# Side-chain changes in a minibinder against ArsN2

The target was the arsenic resistance N-acetyltransferase ArsN2 from an unclassified Pseudoxanthomonas.

Target sequence: MTTIRFATEDDLPHLLALLKQSSLPTEDLVDADVAFLVADSDGTMAGVIGLQSFGTDALLRSLAVAADHRGQGLARRLVAELEAAARRRGIDTVYLLTQTAERFFLLQGFEALPRHEAPATLQASAEFRSLCPASAVCMRKRLTRSVA

Starting binder sequence: MSSDSGPDNDPEAARAFLRARGYGEENVREFLRFLEERNIYLKRFRMEDGSYVYVVFRRRPGEVNLNAAFDTEEAALAALLRKVARELPGFRPQ

A model of the two together, with the target as the first chain:
């Protein structure tokens, strides 16, 4: 059984190992404040996804699925749970940068946009300025408000 | 099976690091207070391969937010020092 939940302190070593195995940066986050969701498959970390808030906008980052858990829809579940968490935090729009997964995010309801049309606060972020190649596609999804 | 993690924001490590760089005791207190007021923590964790990682993170209700990870305590403290010096007016060596 796989449960998606916010990371706890005890998850940090496994989370970092997965990011490193996926060649995702971990050193230039000193000013970042990234909430992580983790996919826990019977005590094994099967996947992670990061949410970085900028007022009512957020950046989806650091989506990774462990190699032996791929092909089972886990990435889609992680994105859906990130969107639900973002809604609960009052986020109106989620942005991302991707080199290889544009079709995947299109299927999740994201749309491409020029990088310069992203909010200035995101454009100032480390992800936009330096961590992602200039060739990465910027995408966004406007969230519907949760019904309480 | 408990983690081999170190203490939160080891004050002796912070003191030694800052004193070696010309900061005084008041700076050490300001540095640690800066971290505490912002819920910023530096802690050592043992990885499965036996190596150690030094993680800067924030504790928030119901979650932990990751800031950065480092291979050495000195690198982590240096990054935190740059943040404190940037954000706290007048914080500089004596």
């Amino acid at each position: 059984m796989t449960t998606i939940r916010f990371a706890t302190e005890d998850d940090l070593p496994h989370l970092l190992a997965l990011l490193k195995q996926s060649s995702l940066p971990t050193e230039d986050l000193v000013d970042a404040d990234v909430a992580f969701l983790v996919a826990d498959s019977d005590g094994t970390m099967a996947g992670v996804i990061g949410l970085q808030s900028f007022g009512t906008d957020a950046l989806l980052r650091s989506l990774a699925v462990a190699a032996d858990h791929r092909g089972q829809g886990l990435a889609r579940r992680l994105v859906a749970e990130l969107e639900a968490a973002a809604r609960r935090r009052g986020i109106d729009t989620v942005y991302l940068l991707t080199q290889t997964a544009e079709r995947f995010f299109l299927l999740q309801g994201f749309e491409a946009l020029p990088r310069h049309e992203a909010p200035a606060t995101l454009q100032a972020s480390a992800e936009f300025r330096s961590l992602c190649p200039a060739s990465a596609v910027c995408m966004r999804k406007r969230l519907t408000r949760s019904v309480a | 099976m408990s983690s081999d993690s170190g203490p939160d924001n080891d004050p002796e490590a912070a003191r030694a690091f800052l004193r070696a760089r010309g900061y005084g005791e008041e700076n050490v207190r300001e540095f640690l207070r800066f971290l505490e007021e912002r819920n910023i923590y530096l802690k050592r964790f043992r990885m499965e391969d036996g190596s150690y990682v030094y993680v800067v993170f924030r504790r928030r209700p119901g979650e932990v937010n990751l800031n950065a990870a480092f291979d050495t305590e000195e690198a982590a403290l240096a990054a935190l020092l740059r943040k404190v010096a940037r954000e706290l007016p007048g914080f500089r060596p004596q």

Every structure here was computed, and every binding outcome was inferred from those models rather than measured.

## Leu66→Thr

The change Leu66→Thr, in the binder's third strand, was predicted to impair binding relative to its parent, the starting design. Leucine had rested against target Leu16 and Phe36. Threonine touched Leu12 and Phe36 and kept the backbone hydrogen bond to target Val34, but binder Asn67 and Ala69 lost hydrogen bonds to the target backbone. A smaller, polar side chain probably suited this hydrophobic patch less well, and the parent was kept.

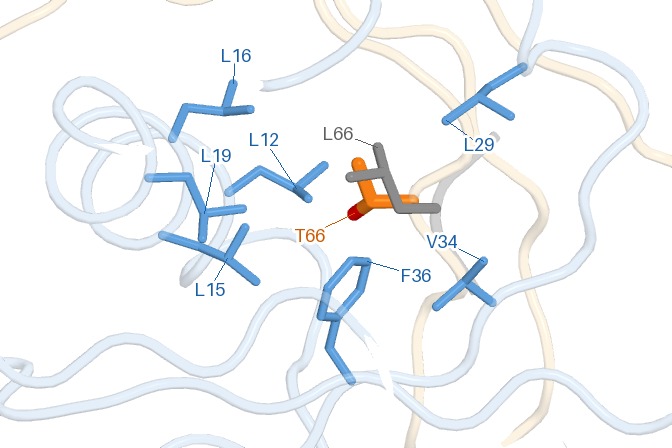
Leu66→Thr, with the old side chain in gray, the new one in orange, and target residues including Leu12, Leu16, Val34 and Phe36 in blue. Here and below, any dashes link polar atoms that lie close in one sampled model; some don't hold up in repeat predictions, and the text doesn't count them.

## Met47→Ser and Val64→Ile

Together, Met47→Ser and Val64→Ile were predicted to destabilize the complex. In the first strand, methionine had covered Pro13 and Ala17 of a target helix, whereas serine made no lasting contact. In the third strand, isoleucine preserved valine's interactions and added packing against target Ala7. Uncovering the helix was a plausible cause, although the changes were not tested separately. Neither was retained.

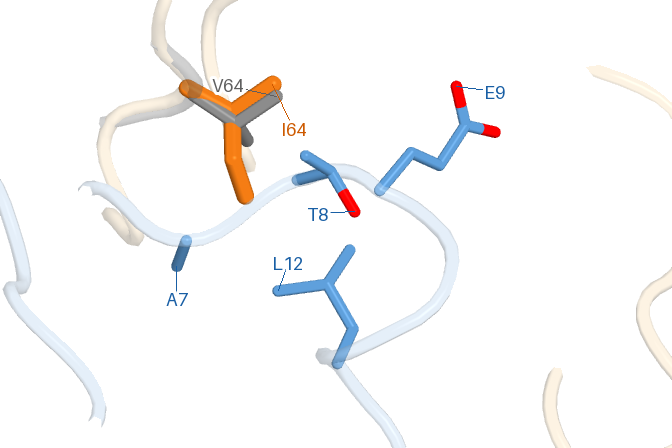
Val64→Ile beside target Ala7, Thr8, Glu9 and Leu12.

## Glu63→Met and Lys83→Arg

The mutant carrying Glu63→Met and Lys83→Arg was predicted to improve binding. At third-strand position 63, methionine gave up a salt bridge to target Arg89, stayed against Phe6 and also reached Ala35. In the binder's third helix, arginine exchanged lysine's salt bridge to target Asp31 for packing against Val30 and a hydrogen bond to its backbone.

The new contacts may have outweighed the lost charge pairs, which often contribute little when exposed to water, but neither change could be credited alone. This mutant became the parent.

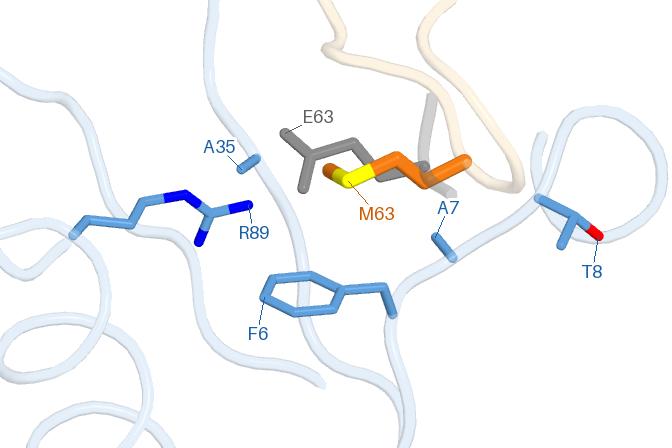
Glu63→Met with target residues including Phe6, Ala35 and Arg89.

## Arg58→Tyr and Asn67→Tyr

Arg58→Tyr and Asn67→Tyr were predicted to be tolerated, without a clear gain. Second-strand Tyr58 lay against target Asp33, replacing a salt bridge. Third-strand Tyr67 touched target Asp31 and hydrogen-bonded to its backbone, as asparagine had done with Val30, while binder Arg83 lost its hold on Val30. These exchanges apparently balanced out, and the parent stayed.

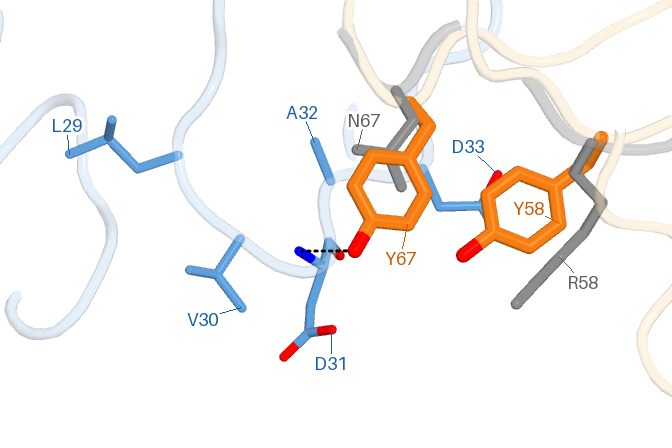
Arg58→Tyr and Asn67→Tyr along the target stretch from Leu29 to Asp33.

## Val64→Ala

On its own, Val64→Ala was predicted to be severely damaging. Valine had nestled against target Thr8, Glu9 and Leu12, with a backbone hydrogen bond to Ala7. Alanine only grazed Ala7, and binder Phe45, Met47 and Val53 each lost some contact with the target helix. Valine's branched side chain, which favors strand structure, probably both filled this site and steadied the backbone pairing, so the parent kept an important residue.

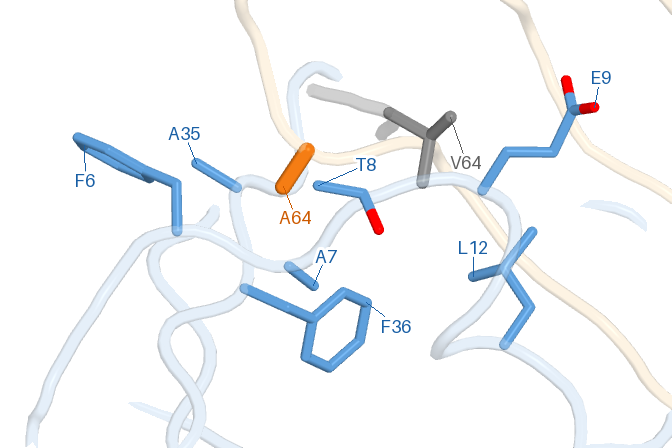
Val64→Ala among target residues including Ala7, Thr8, Glu9 and Leu12.

## Leu66→Ala

Shortening the side chain through Leu66→Ala was predicted to destabilize the complex greatly. Alanine still touched target Phe36, but the backbone hydrogen bond to target Val34 disappeared, as did the one from binder Ala69 to target Thr26. Along with the threonine mutant, this suggested that leucine's nonpolar bulk helped seat the third strand. Leucine stayed.

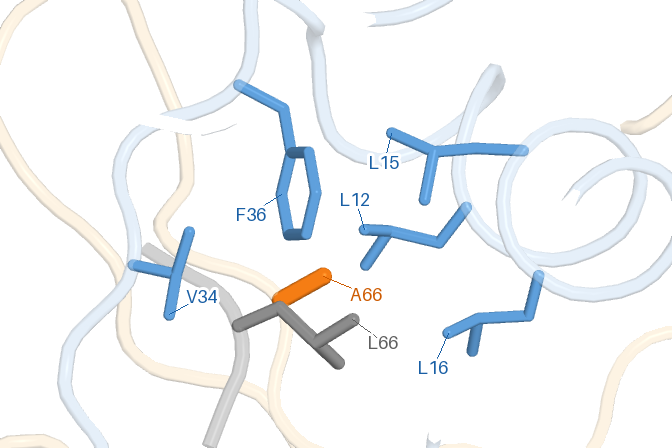
Leu66→Ala facing target Leu12, Leu15, Leu16, Val34 and Phe36.

## Arg83→Glu and Glu87→Pro

Predicted binding was essentially unchanged by Arg83→Glu and Glu87→Pro, both in the third helix. Glu83 remained against target Val30 but hydrogen-bonded to the backbone of Asp28 and Leu29 instead. Position 87 had no consistent partner before or after. Binder Arg86 lost its salt bridge to target Asp31, perhaps offset by new hydrogen bonds from binder Arg58 and Asn67 to the same loop. The pair was not carried forward.

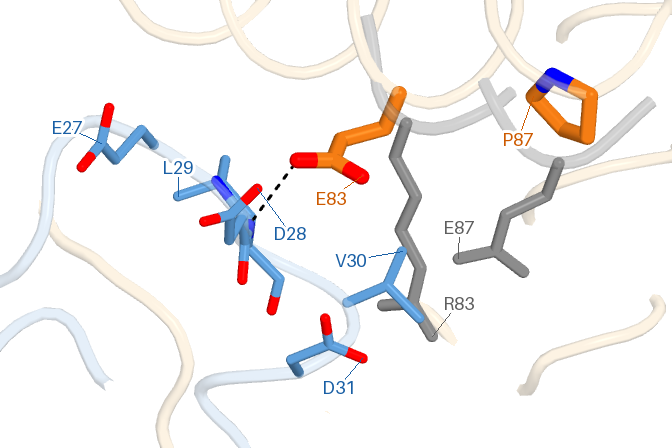
Arg83→Glu and Glu87→Pro with the target stretch from Glu27 to Asp31.

## Ser2→Asn and Arg86→Glu

Combining Ser2→Asn with Arg86→Glu was predicted to be damaging. Near the binder's amino terminus, asparagine brushed target Asp10, where serine had made no regular contact. In the third helix, glutamate replaced the salt bridge to target Asp31 with a close approach of negative charges. That repulsion was the likelier cause, though it was not isolated, and both changes were dropped.

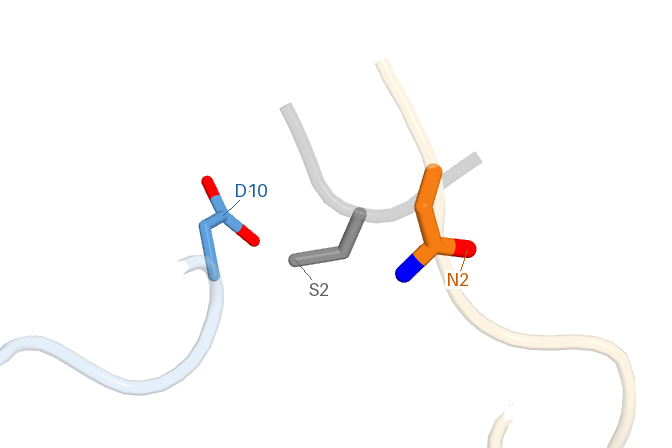
Ser2→Asn near target Asp10.

## Asn67→Leu

The single change Asn67→Leu was predicted to stabilize the complex. Asparagine had touched target Val30 and hydrogen-bonded to its backbone. Leucine leaned against target Asp33 instead, and binder Ala79 in the third helix gained contact with Val30. A medium-sized nonpolar side chain may have let this target loop settle more snugly, a benefit not seen when tyrosine was tried alongside Arg58→Tyr. Leu67 joined Met63 and Arg83 in the new parent.

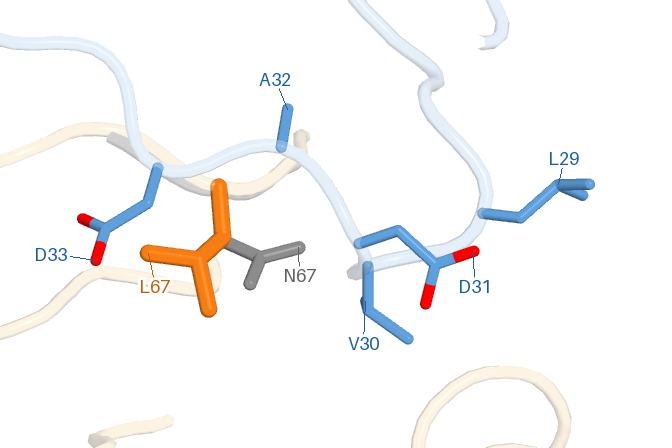
Asn67→Leu beside target Leu29, Val30, Asp31, Ala32 and Asp33.

## Gly62→Ser

Gly62→Ser, in the loop before the third strand, was predicted to be neutral. Glycine and serine both made only glancing contact with target Thr8, suggesting that a small side chain here had room but little to engage. The parent was unchanged.

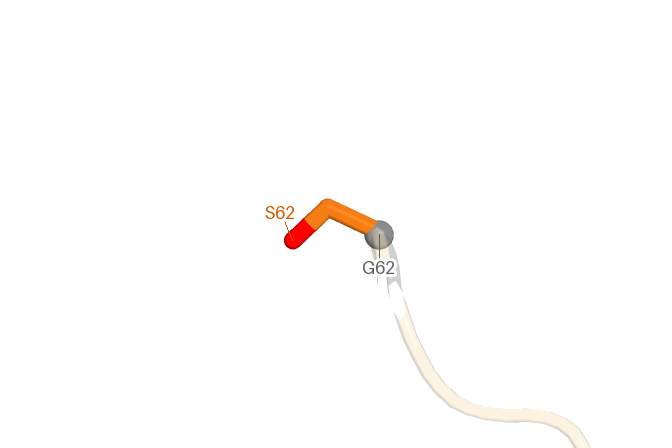
Gly62→Ser, with no target residue near enough to be drawn.

## Val64→Asn and Leu80→Ile

Val64→Asn with Leu80→Ile was predicted to impair binding sharply. Asparagine kept the backbone hydrogen bond to target Ala7 and contact with Glu9, but lost Thr8 and Leu12. In the third helix, position 80 shifted its faint contact from target Val30 to Leu29. As with alanine, the result fitted a need for nonpolar bulk at position 64, although Ile80 may have contributed. The mutant was discarded.

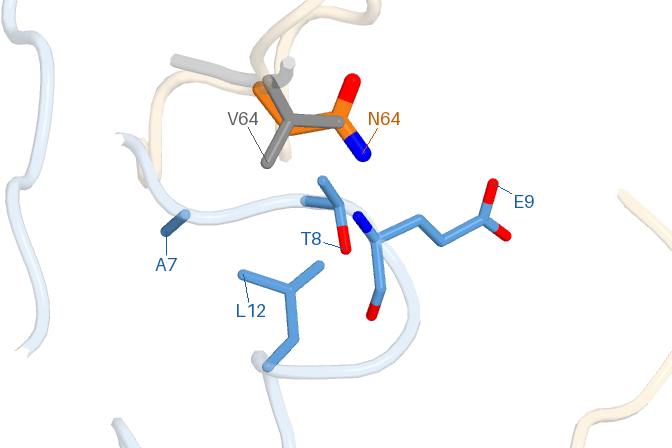
Val64→Asn with target Ala7, Thr8, Glu9 and Leu12.

## Met63→Ile and Leu80→Met

Met63→Ile and Leu80→Met were together predicted to be highly damaging. Ile63 reached target Phe6 but no longer Ala35, and Met80 skimmed target Leu29 rather than Val30. Binder Val56, Phe70 and Ala79 all lost contact with Val30. Loosening this hydrophobic cluster could explain the result, but either change might have caused it, and neither was kept.

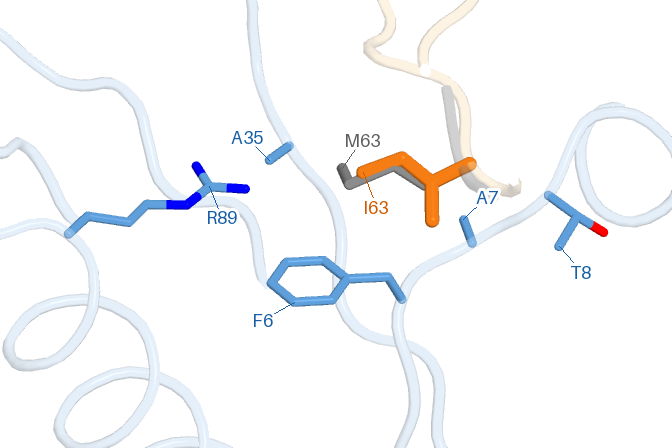
Met63→Ile near target residues including Phe6, Ala35 and Arg89.

## Met47→Lys and Arg59→Ser

Introducing Met47→Lys and Arg59→Ser was predicted to destabilize the complex markedly. Methionine had spanned target Pro13, Leu16 and Ala17, and second-strand Arg59 had formed a salt bridge with target Glu9. Neither replacement engaged the target reliably, and binder Glu48 lost its hydrogen bond to target His14. Both nonpolar cover and charge pairing on this helix may have mattered. The parent stood.

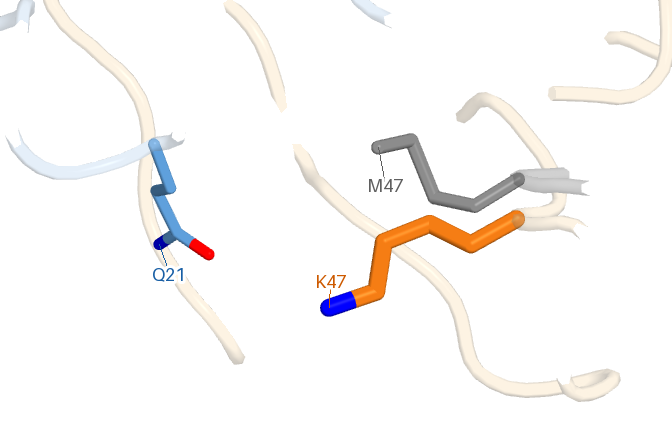
Met47→Lys with target Gln21, showing the old binder superimposed on the new pose.

## Phe45→Met and Ala79→Leu

The pair Phe45→Met and Ala79→Leu was predicted to be tolerated. First-strand Met45 kept phenylalanine's contacts with target Leu12 and Pro13, though not Glu9, so a flexible hydrophobic chain seemed able to stand in for the ring. Leu79 met target Leu29 instead of Val30. Binder Val56 and Phe70 also parted from Val30, suggesting that this cluster was not indispensable. Neither change was adopted.

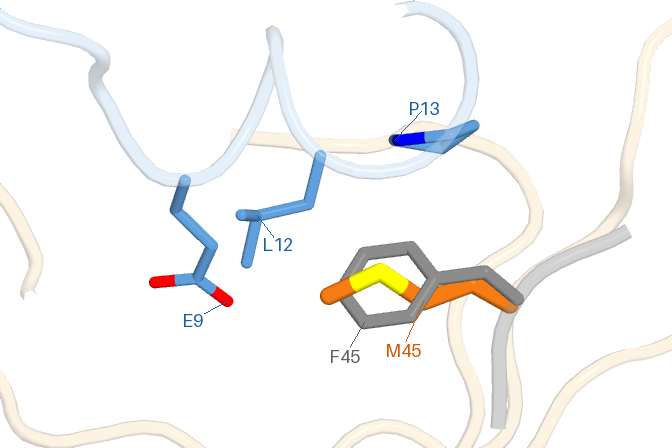
Phe45→Met beside target Glu9, Leu12 and Pro13.

## Leu67→Arg and Ala68→Pro

The adjacent changes Leu67→Arg and Ala68→Pro were predicted to impair binding severely. In the parent, these positions had touched target Asp33 and Val30, respectively. The mutant could not be placed reliably on the target, so no new contacts could explain the result. Proline restricts the backbone and lacks an amide hydrogen, so it may have distorted the third strand, but arginine's part remained unknown. Both were set aside.

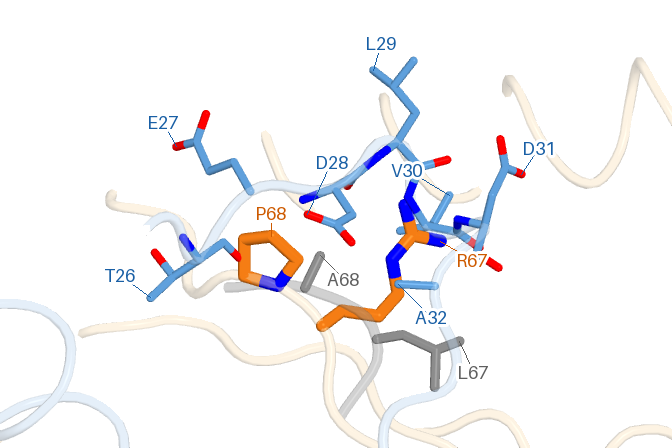
Leu67→Arg and Ala68→Pro overlaid on the parent's pose, with target Thr26 through Ala32.

## Lys43→Leu and Phe70→Leu

With Lys43→Leu and Phe70→Leu, predicted binding stayed about level. First-strand Leu43 lost the salt bridge to target Glu9, perhaps cushioned by binder Arg59, which still paired with it. Third-strand Leu70 retained contact with target Glu27 but not Val30, while binder Arg83 gained a hydrogen bond to the backbone of target Ala32. The parent was retained.

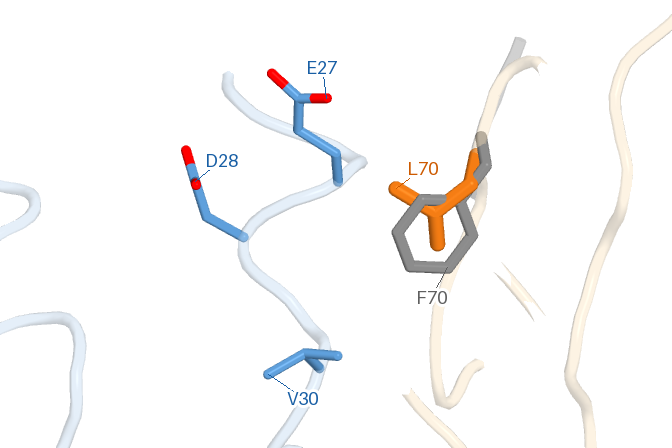
Phe70→Leu next to target Glu27, Asp28 and Val30.

## The resulting design

The best design carried Glu63→Met, Asn67→Leu and Lys83→Arg. Together these were predicted to be strongly advantageous over the starting binder, and the interface was modelled with confidence.

Final binder sequence: MSSDSGPDNDPEAARAFLRARGYGEENVREFLRFLEERNIYLKRFRMEDGSYVYVVFRRRPGMVNLLAAFDTEEAALAALLRRVARELPGFRPQ

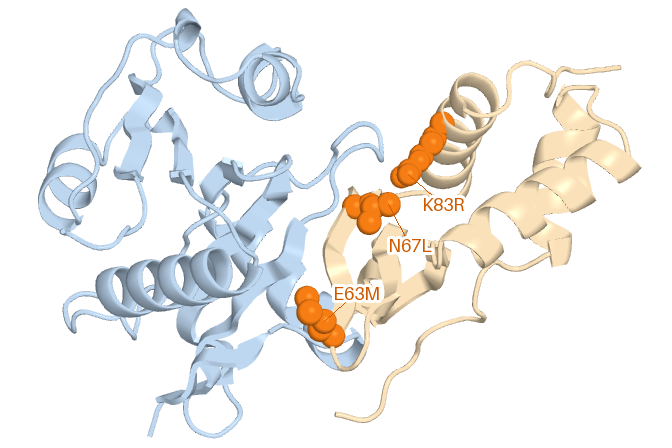
The whole final complex, with the target in pale blue, the binder in pale orange, and the changed side chains Met63, Leu67 and Arg83 as orange spheres.

## What ArsN2 wanted from a binder

The predictions favored a binder strand whose backbone paired with target Ala7, Val34 and Thr26 through positions 64, 66 and 69. Single changes gave the clearest support to nonpolar side chains along it: valine at 64 and leucine at 66 and 67. Binder Met63 and Arg83 were favored as a pair.

Evidence from paired changes also pointed to hydrophobic residues at binder positions 45 and 47, covering the target helix from Leu12 to Ala17, and to positive charges at 59 and 86, facing target Glu9 and Asp31. Binder positions 43, 58, 62, 70, 79, 83 and 87 appeared more permissive.

The models argued against small or polar residues at binder positions 64 and 66. With less certainty, they also disfavored polar or charged replacements for Met47, changes to Leu80, an acidic residue at 86, and proline within the pairing strand.